The target is a GIY-YIG domain-containing protein from Xanthomonadales.

Target sequence: MKRDLVTATPAADAASQSPEADGAWCLYLIECRNGSYYAGITNRLDARYAAHVAGRGARYTRANPPLRLLGFRRYPDRASASRAEWQIKQLPRKRKLAFLLADSSQ

Starting antibody Fv, with heavy (HC) and light (LC) chains each numbered sequentially: VH: QVQLVQSGAEVKKPGASVKVSCKASGYTFTDYNMHWVRQAPGQGLEWMGYIHLKEGTTKYHQNFKDRVTMTRDTSISTAYMELSRLRSDDTAVYYCARSLDPDILQGPIGYWGQGTTVTVSS VL: DIVMSQSPSSLSASVGDRVTITCKSSQSLLIGFLGKNFLAWYQQKPGKSPKLLIYWASSRASGVPDRFSGSGSGTDFTLTISSLQPEDFATYYCQQSKSGSTFGQGTKLEIK

This is the structural model for those sequences.
Amino acid sequence: MKRDLVTATPAADAASQSPEADGAWCLYLIECRNGSYYAGITNRLDARYAAHVAGRGARYTRANPPLRLLGFRRYPDRASASRAEWQIKQLPRKRKLAFLLADSSQ
Amino acid sequence: QVQLVQSGAEVKKPGASVKVSCKASGYTFTDYNMHWVRQAPGQGLEWMGYIHLKEGTTKYHQNFKDRVTMTRDTSISTAYMELSRLRSDDTAVYYCARSLDPDILQGPIGYWGQGTTVTVSS
Amino acid sequence: DIVMSQSPSSLSASVGDRVTITCKSSQSLLIGFLGKNFLAWYQQKPGKSPKLLIYWASSRASGVPDRFSGSGSGTDFTLTISSLQPEDFATYYCQQSKSGSTFGQGTKLEIK
């Protein structure tokens, strides 16, 4: 059980901290105090939501502060999350949460 | 304080439907998801699905997708679960249960109703 | 479905004993962009509703005694009761909430 203990580890350890290992990116949905929904993508949801709450997130959420985080949907990479962000922004408000909560069809 | 009070016990025949109610108090009803979980006699907990109480959006477990309907009436802070085409193996205690965290609604269940016994017998 | 397997199915123990119950999931429950394991533990006494003990694998719910602790990450999780009390004899369930939800089959803890 010690086969690799003496060999040099390649820089793969830096890459293994990559968010891609377990749903690296998410699409998230915020309910704002004015009743609107704000969608975004991130690989660090806790930090990103905290930034929105602190007024450092986006122009829209500075003007319309967050009330709550409604949820998230996992994506393997930024490209797929970005496509999903574009899709959810095309939907009427009443369909956005259903899109976010869709199961394996994501 | 959070309270979830469910409707009373029901006895049904096979093929019938049952609708269980769950009245919430002590918090803002629409800020959370409501789960439904059942437990057959002597058995473990079986998740049936949840409803997002503000939007009415549902997510059902595949075993119940064709027979369960979860709804709510926000004007009286009440959630409902209806199970149709009942069979004897649907005999169980049915629980409503609220999500713990208003900001991570997909997370753990925090609070449970007292349970509603549904007995399905010929 | 993410399968949740508990071990053991039942356990006999005495007041004062240290008890461990394990839960294994068929997929990792760690969600990297949140840094959280979507794993919870519940206690259920006969005739009563379940009660939340532990969430996010290791966070103790309000009002839960310090003798209850949760540990583990990814696919392997443990609930520990450091010194059993008479009121701890119950059935314990783990639950994943990463994809829908699934409960383990339960572990019945009985007095010896």

All structures and binding effects here are computed predictions, not measurements.

## Variant 1

In the starting template, HC Gln106 goes to Tyr and LC Leu34 to Val. The glutamine hydrogen-bonds to the backbone of target Phe72 and rests against Phe72 and Leu101; the leucine contacts target Leu45 and Phe72.

The pair is predicted to be strongly deleterious. No reliable pose emerges, so the cause is uncertain, though a rigid ring may not reproduce glutamine's hydrogen bond.

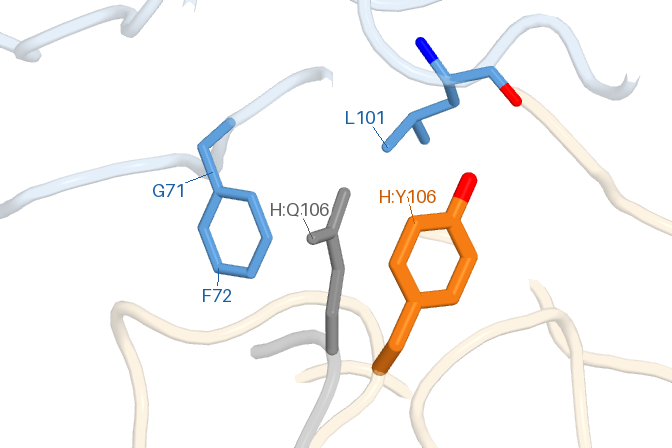
HC Gln106 (gray) to Tyr (orange), overlaid on the template pose, with target Gly71, Phe72 and Leu101 (blue). Here and below, any dashes link polar atoms that lie close in one sampled model; the text counts only contacts that most of the models share.

## Variant 2

The swaps are HC Leu105 to Ile, LC Ser28 to Thr and LC Phe33 to Trp. The first two positions graze target Leu70 and Asp22, respectively. The phenylalanine nestles among target Trp25, Cys26, Asn43, Leu45, Phe72 and Arg74.

This variant is far inferior by the score and cannot be placed with confidence. Tryptophan may be too bulky for that site.

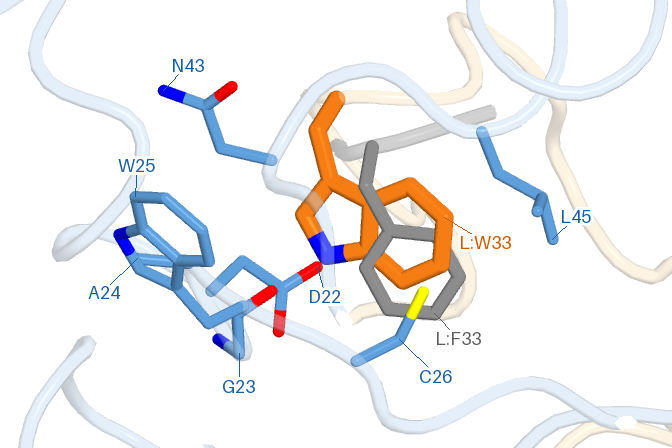
LC Phe33 to Trp, overlaid on the template pose, near target Trp25, Cys26 and Leu45.

## Variant 3

HC Thr57 goes to Val, HC Pro102 to Ser and LC Gly35 to Ser. The threonine contacts target Ala98, the proline brushes target Arg68 and Leu69, and the glycine has no steady partner.

The result is expected to be a stronger binder and becomes the template. HC Val57 covers target Leu97 and Ala98, a nonpolar patch that plausibly prefers a methyl to a hydroxyl. In a shifted pose, the backbones of HC Ser102 and Asp103 hydrogen-bond to target Arg68 and Leu69, perhaps because removing proline frees the loop. LC Ser35 only skims target Leu45, to which LC Phe33 loses a backbone bond.

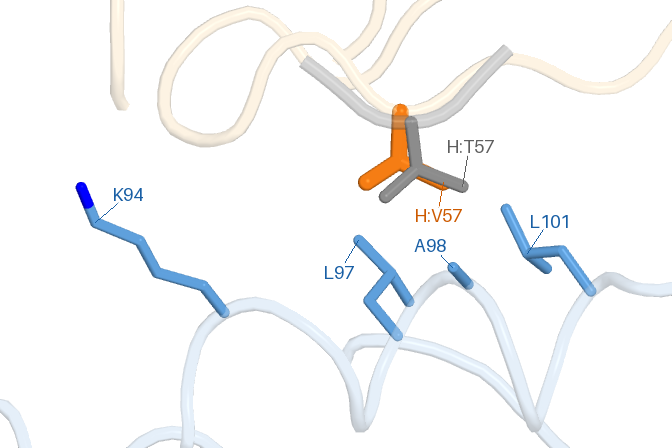
HC Thr57 to Val beside target Leu97 and Ala98.

## Variant 4

HC Asp103 goes to Asn and LC Lys98 to Val. The aspartate shares a backbone hydrogen bond with target Leu69, while the lysine lies against the likewise positive target Arg74.

Superior by the score, this variant is carried forward as the template. HC Asn103 keeps the backbone bond, and LC Val98 makes only light contact. Target Arg74 gains hydrogen bonds with LC Gln27 and Ser28 and packing with LC Ile31, so removing the repulsion probably lets that loop engage.

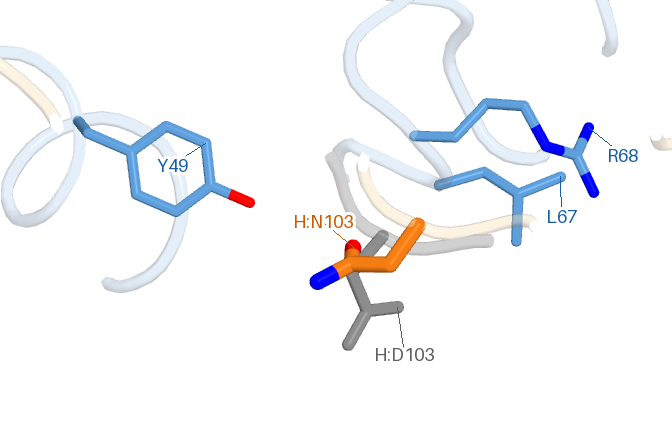
HC Asp103 to Asn near target Tyr49, Leu67 and Arg68.

## Variant 5

The swaps are HC Val57 to Leu, HC Ser102 to Arg and LC Leu34 to Val. On the target, the valine covers Leu97 and Ala98, the serine's backbone bonds to Arg68, and the leucine meets Leu69 and Phe72.

A weaker binder is expected. Both HC positions keep their contacts as the pose shifts, but LC Val34 loses target Phe72 and scarcely reaches Leu69, suggesting it is too short.

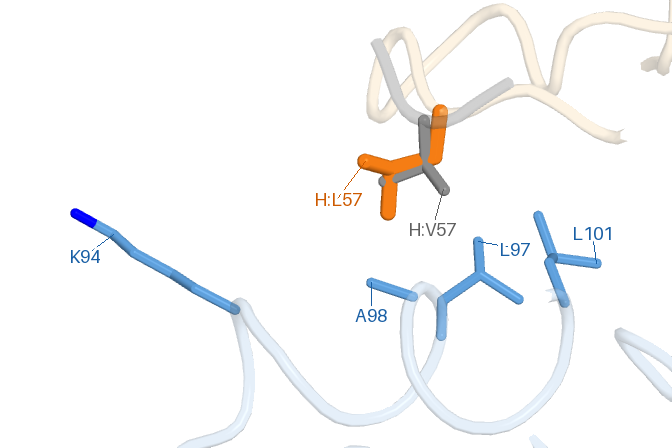
HC Val57 to Leu beside target Leu97 and Ala98.

## Variant 6

HC Val57 goes to Tyr, LC Ser28 to Asp and LC Gly32 to Tyr. The valine sits on target Leu97 and Ala98, the serine's backbone bonds to target Arg74, and the glycine skims target Asp22, Leu45 and Asp46.

By the score, the combination is far inferior. LC Asp28 loses target Arg74 despite their opposite charges, and LC Tyr32 finds little to touch. HC Tyr57 engages target Leu101, apparently displacing HC Tyr50 and Lys59.

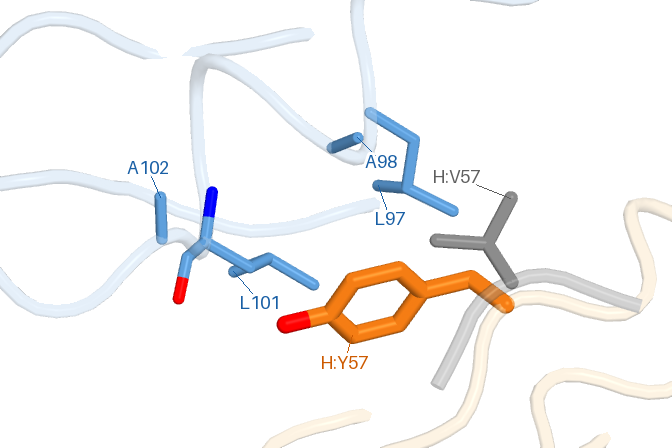
HC Val57 to Tyr with target Leu97, Ala98 and Leu101.

## Variant 7

This variant takes HC Val57 to Gln, LC Ile31 to Val and LC Phe33 to Met. The valine contacts target Leu97 and Ala98, the isoleucine target Phe72 and Arg74, and the phenylalanine target Cys26, Tyr28, Thr42 and Phe72.

The swaps are predicted to be deleterious. HC Gln57 retains both partners, but LC Val31 loses target Arg74 and LC Met33 meets only target Leu45 and Phe72. Thinner LC packing is a likely cause.

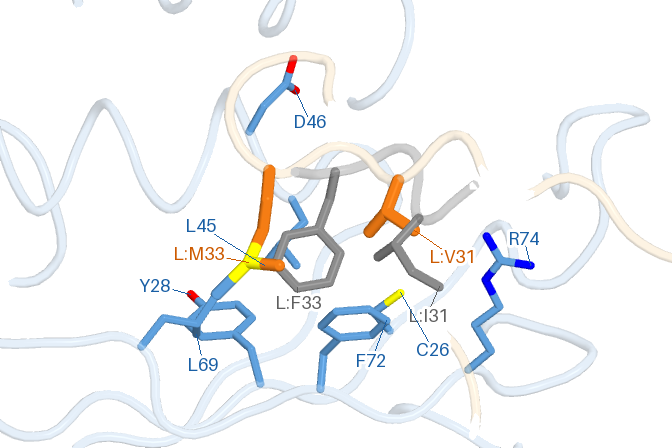
LC Phe33 to Met and Ile31 to Val with target Cys26, Tyr28, Phe72 and Arg74.

## Variant 8

HC Lys59 goes to Val, LC Leu34 to Met and LC Phe38 to Trp. The lysine hydrogen-bonds to the backbone of target Leu101 and forms a salt bridge with target Asp103. Both LC residues lean on target Phe72.

This is expected to be a weaker binder. The pose moves, HC Val59 keeps only nonpolar contact with target Leu101, and LC Met34 leaves target Phe72 while LC Trp38 stays. Either loss could be responsible.

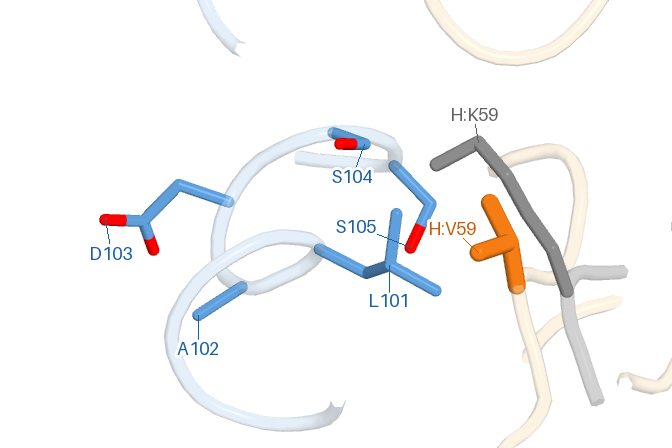
HC Lys59 to Val near target Leu101 and Asp103.

## Variant 9

The swaps are HC Glu55 to Arg, HC Leu105 to Pro and LC Leu34 to Gly. The glutamate bonds to target Tyr37 and pairs with target Arg93. HC Leu105 shares a backbone bond with target Leu69, and LC Leu34 contacts target Leu69 and Phe72.

The predicted effect is severely deleterious, with no dependable pose. Each swap is suspect: arginine reverses a complementary charge, proline lacks a backbone NH, and glycine removes a packing side chain.

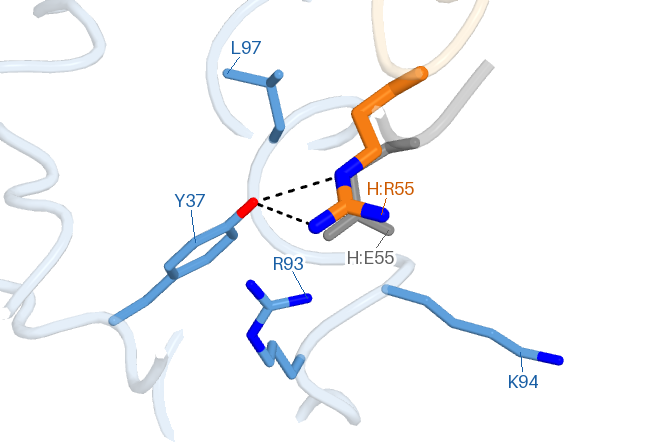
HC Glu55 to Arg with target Tyr37 and Arg93.

## Variant 10

HC Asn103 returns to Asp, and LC Ile31 goes to Leu. The asparagine's backbone bonds to target Leu69; the isoleucine spans target Phe72 and Arg74.

The pair is predicted to be neutral, and the template stays. HC Asp103 keeps the bond and adds target Leu5, while LC Leu31 holds only target Phe72. This hints that removing LC Lys98 matters more in variant 4, though the present swaps could offset each other.

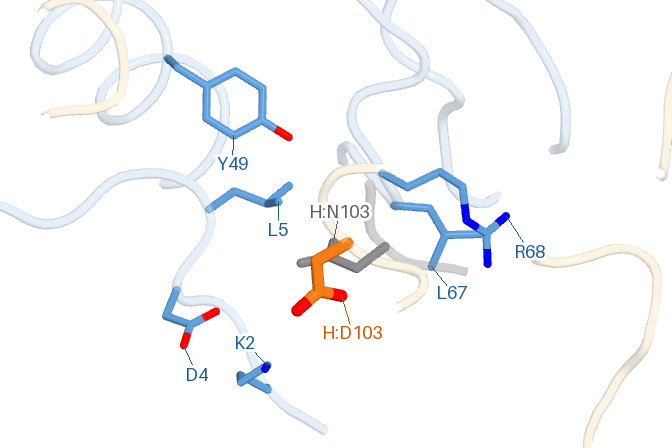
HC Asn103 to Asp near target Leu5 and Arg68.

## Variant 11

LC Gly32 goes to Asn and LC Phe38 to Trp. The glycine brushes target Asp22, Leu45 and Asp46, and the phenylalanine rests on target Phe72.

The variant is inferior by the score. LC Asn32 makes only glancing contacts, LC Trp38 gains no partner, and LC Phe33 loses target Tyr28. Added bulk may disturb the loop.

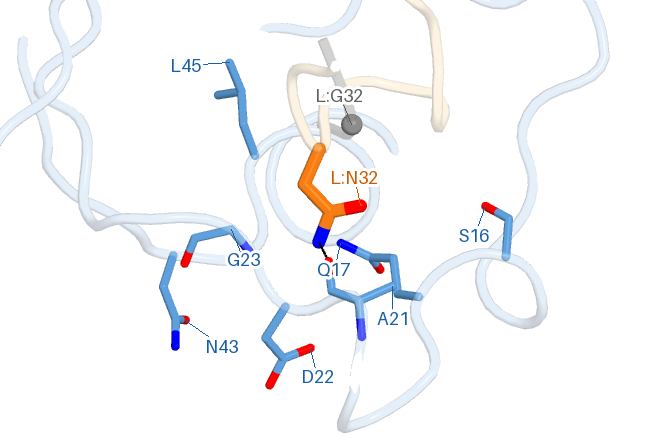
LC Gly32 to Asn among target Asp22, Gly23, Asn43 and Leu45.

## Variant 12

HC Gln106 goes to Met and LC Phe33 to Asp. The glutamine bonds to the backbone of target Phe72; the phenylalanine lies against target Cys26, Tyr28, Thr42 and Phe72.

Binding is expected to be weaker. HC Met106 preserves packing without the hydrogen bond, and LC Asp33 merely grazes target Arg44. A small charged group probably cannot replace the ring on this largely nonpolar patch.

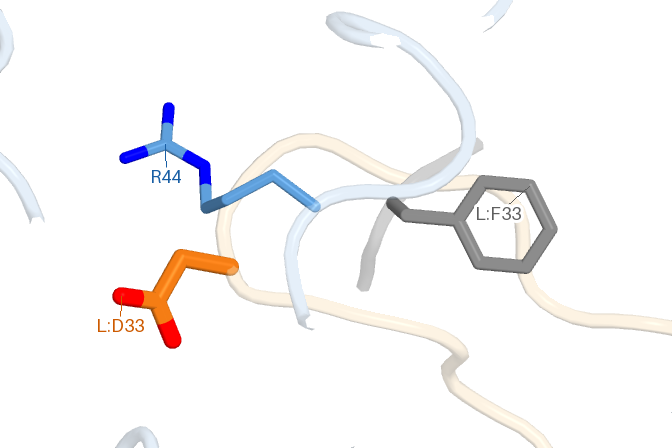
LC Phe33 to Asp near target Arg44, with the template overlaid on the new pose.

## Variant 13

The swaps are LC Gly32 to Ser and LC Val98 to Leu. The glycine lightly touches target Asp22, Leu45 and Asp46, as the valine does target Phe72 and Arg74.

Together they are predicted to be deleterious. LC Leu98 packs more closely, but LC Ser32 has no steady partner, the pose shifts and LC Gln27 loses its bond to target Arg74. The rearrangement may outweigh the local gain.

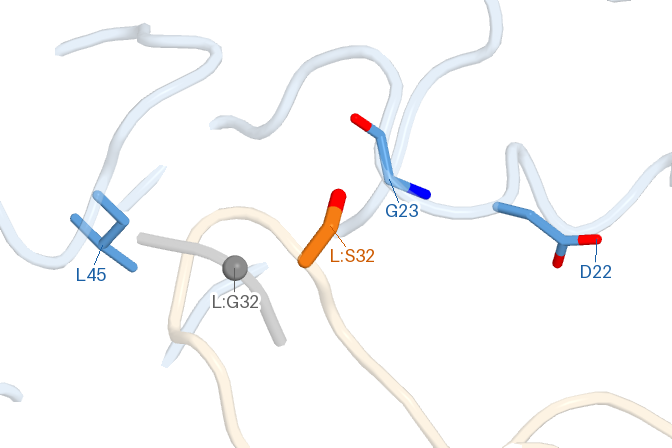
LC Gly32 to Ser near target Asp22, Gly23 and Leu45.

## Variant 14

HC Asn103 goes to Thr, and LC Ser35 returns to Gly. The asparagine bonds to target Leu69 through its backbone, and the serine skims target Leu45 and Asp46.

The variant is about level by the score, leaving the template unchanged. HC Thr103 keeps the bond and LC Gly35 has no steady contact, suggesting neither side chain contributes much.

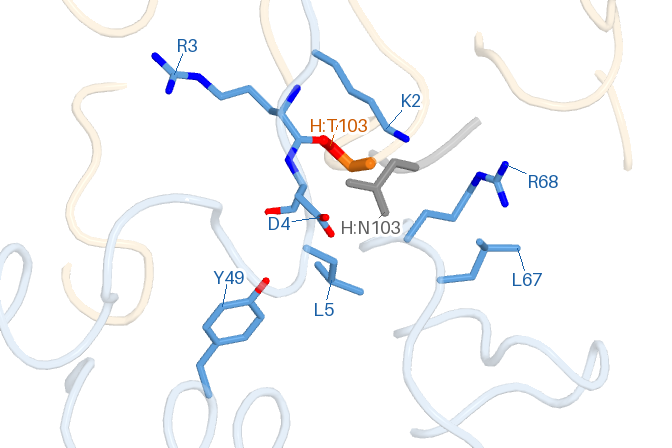
HC Asn103 to Thr near target Leu5, Leu67 and Arg68.

## Variant 15

HC Asp31 goes to Glu, HC His52 to Tyr and LC Phe33 to Tyr. The aspartate forms a salt bridge with target Arg68, the histidine contacts target Leu97, and the phenylalanine meets target Cys26, Tyr28, Thr42 and Phe72.

A weaker binder is predicted. The salt bridge survives and HC Tyr52 adds hydrogen bonds to target Glu31 and Arg68. In a shifted pose, LC Tyr33 leaves target Tyr28 and Thr42 but gains other packing and backbone bonds. The contacts do not readily explain the decline.

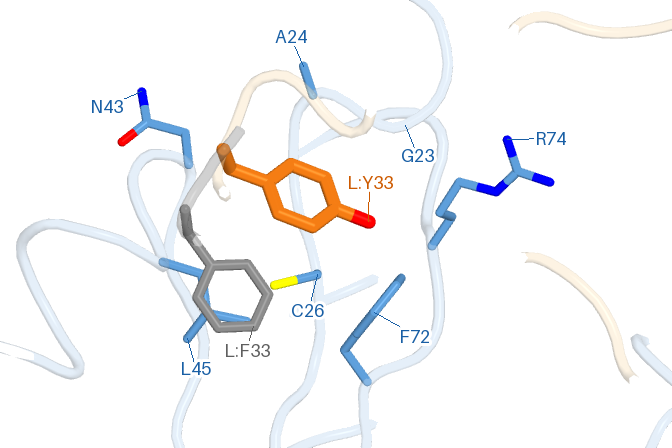
LC Phe33 to Tyr among target Gly23, Cys26, Leu45 and Phe72.

## Final design and target preferences

Variant 4 is the best overall, carrying HC Val57, Ser102 and Asn103 with LC Ser35 and Val98. It is far superior to the start by the score, and its interface is predicted with moderate confidence.

Final sequence: VH: QVQLVQSGAEVKKPGASVKVSCKASGYTFTDYNMHWVRQAPGQGLEWMGYIHLKEGVTKYHQNFKDRVTMTRDTSISTAYMELSRLRSDDTAVYYCARSLDSNILQGPIGYWGQGTTVTVSS VL: DIVMSQSPSSLSASVGDRVTITCKSSQSLLIGFLSKNFLAWYQQKPGKSPKLLIYWASSRASGVPDRFSGSGSGTDFTLTISSLQPEDFATYYCQQSVSGSTFGQGTKLEIK

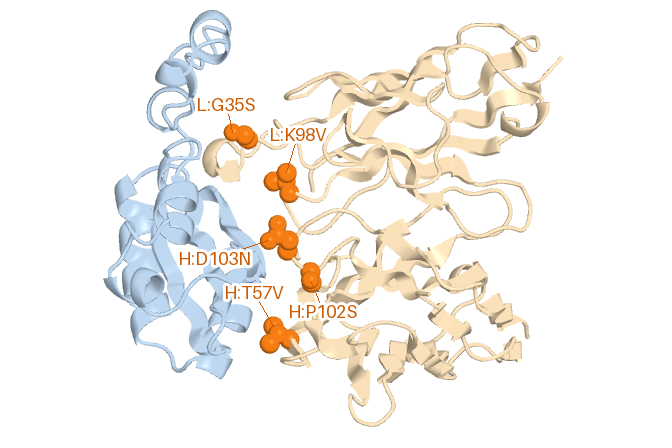
The final complex, with the target pale blue, the binder pale orange and side chains differing from the start as orange spheres.

Because every variant combines swaps, single-position preferences are inferences. The predictions favor hydrophobic residues around target Phe72: Ile or Leu at LC 31, Phe at LC 33 and 38, and Leu at LC 34. They also favor compact valines at HC 57, against target Leu97 and Ala98, and at LC 98, beside target Arg74.

The favored polar anchors are HC Asp31, Lys54, Glu55 and Lys59, facing target Arg68, Glu31, Arg93 and Asp103, respectively, plus HC Gln106 bonding to the target backbone. HC 102, 103 and 105 hydrogen-bond through their own backbones, with Ser favored at HC 102 and Asn, Asp or Thr tolerated at HC 103.

The predictions disfavor positive charge beside target Arg74 or Arg93, shortening LC Leu34, replacing LC Gly32 or Phe33, and trading polar anchors for packing alone.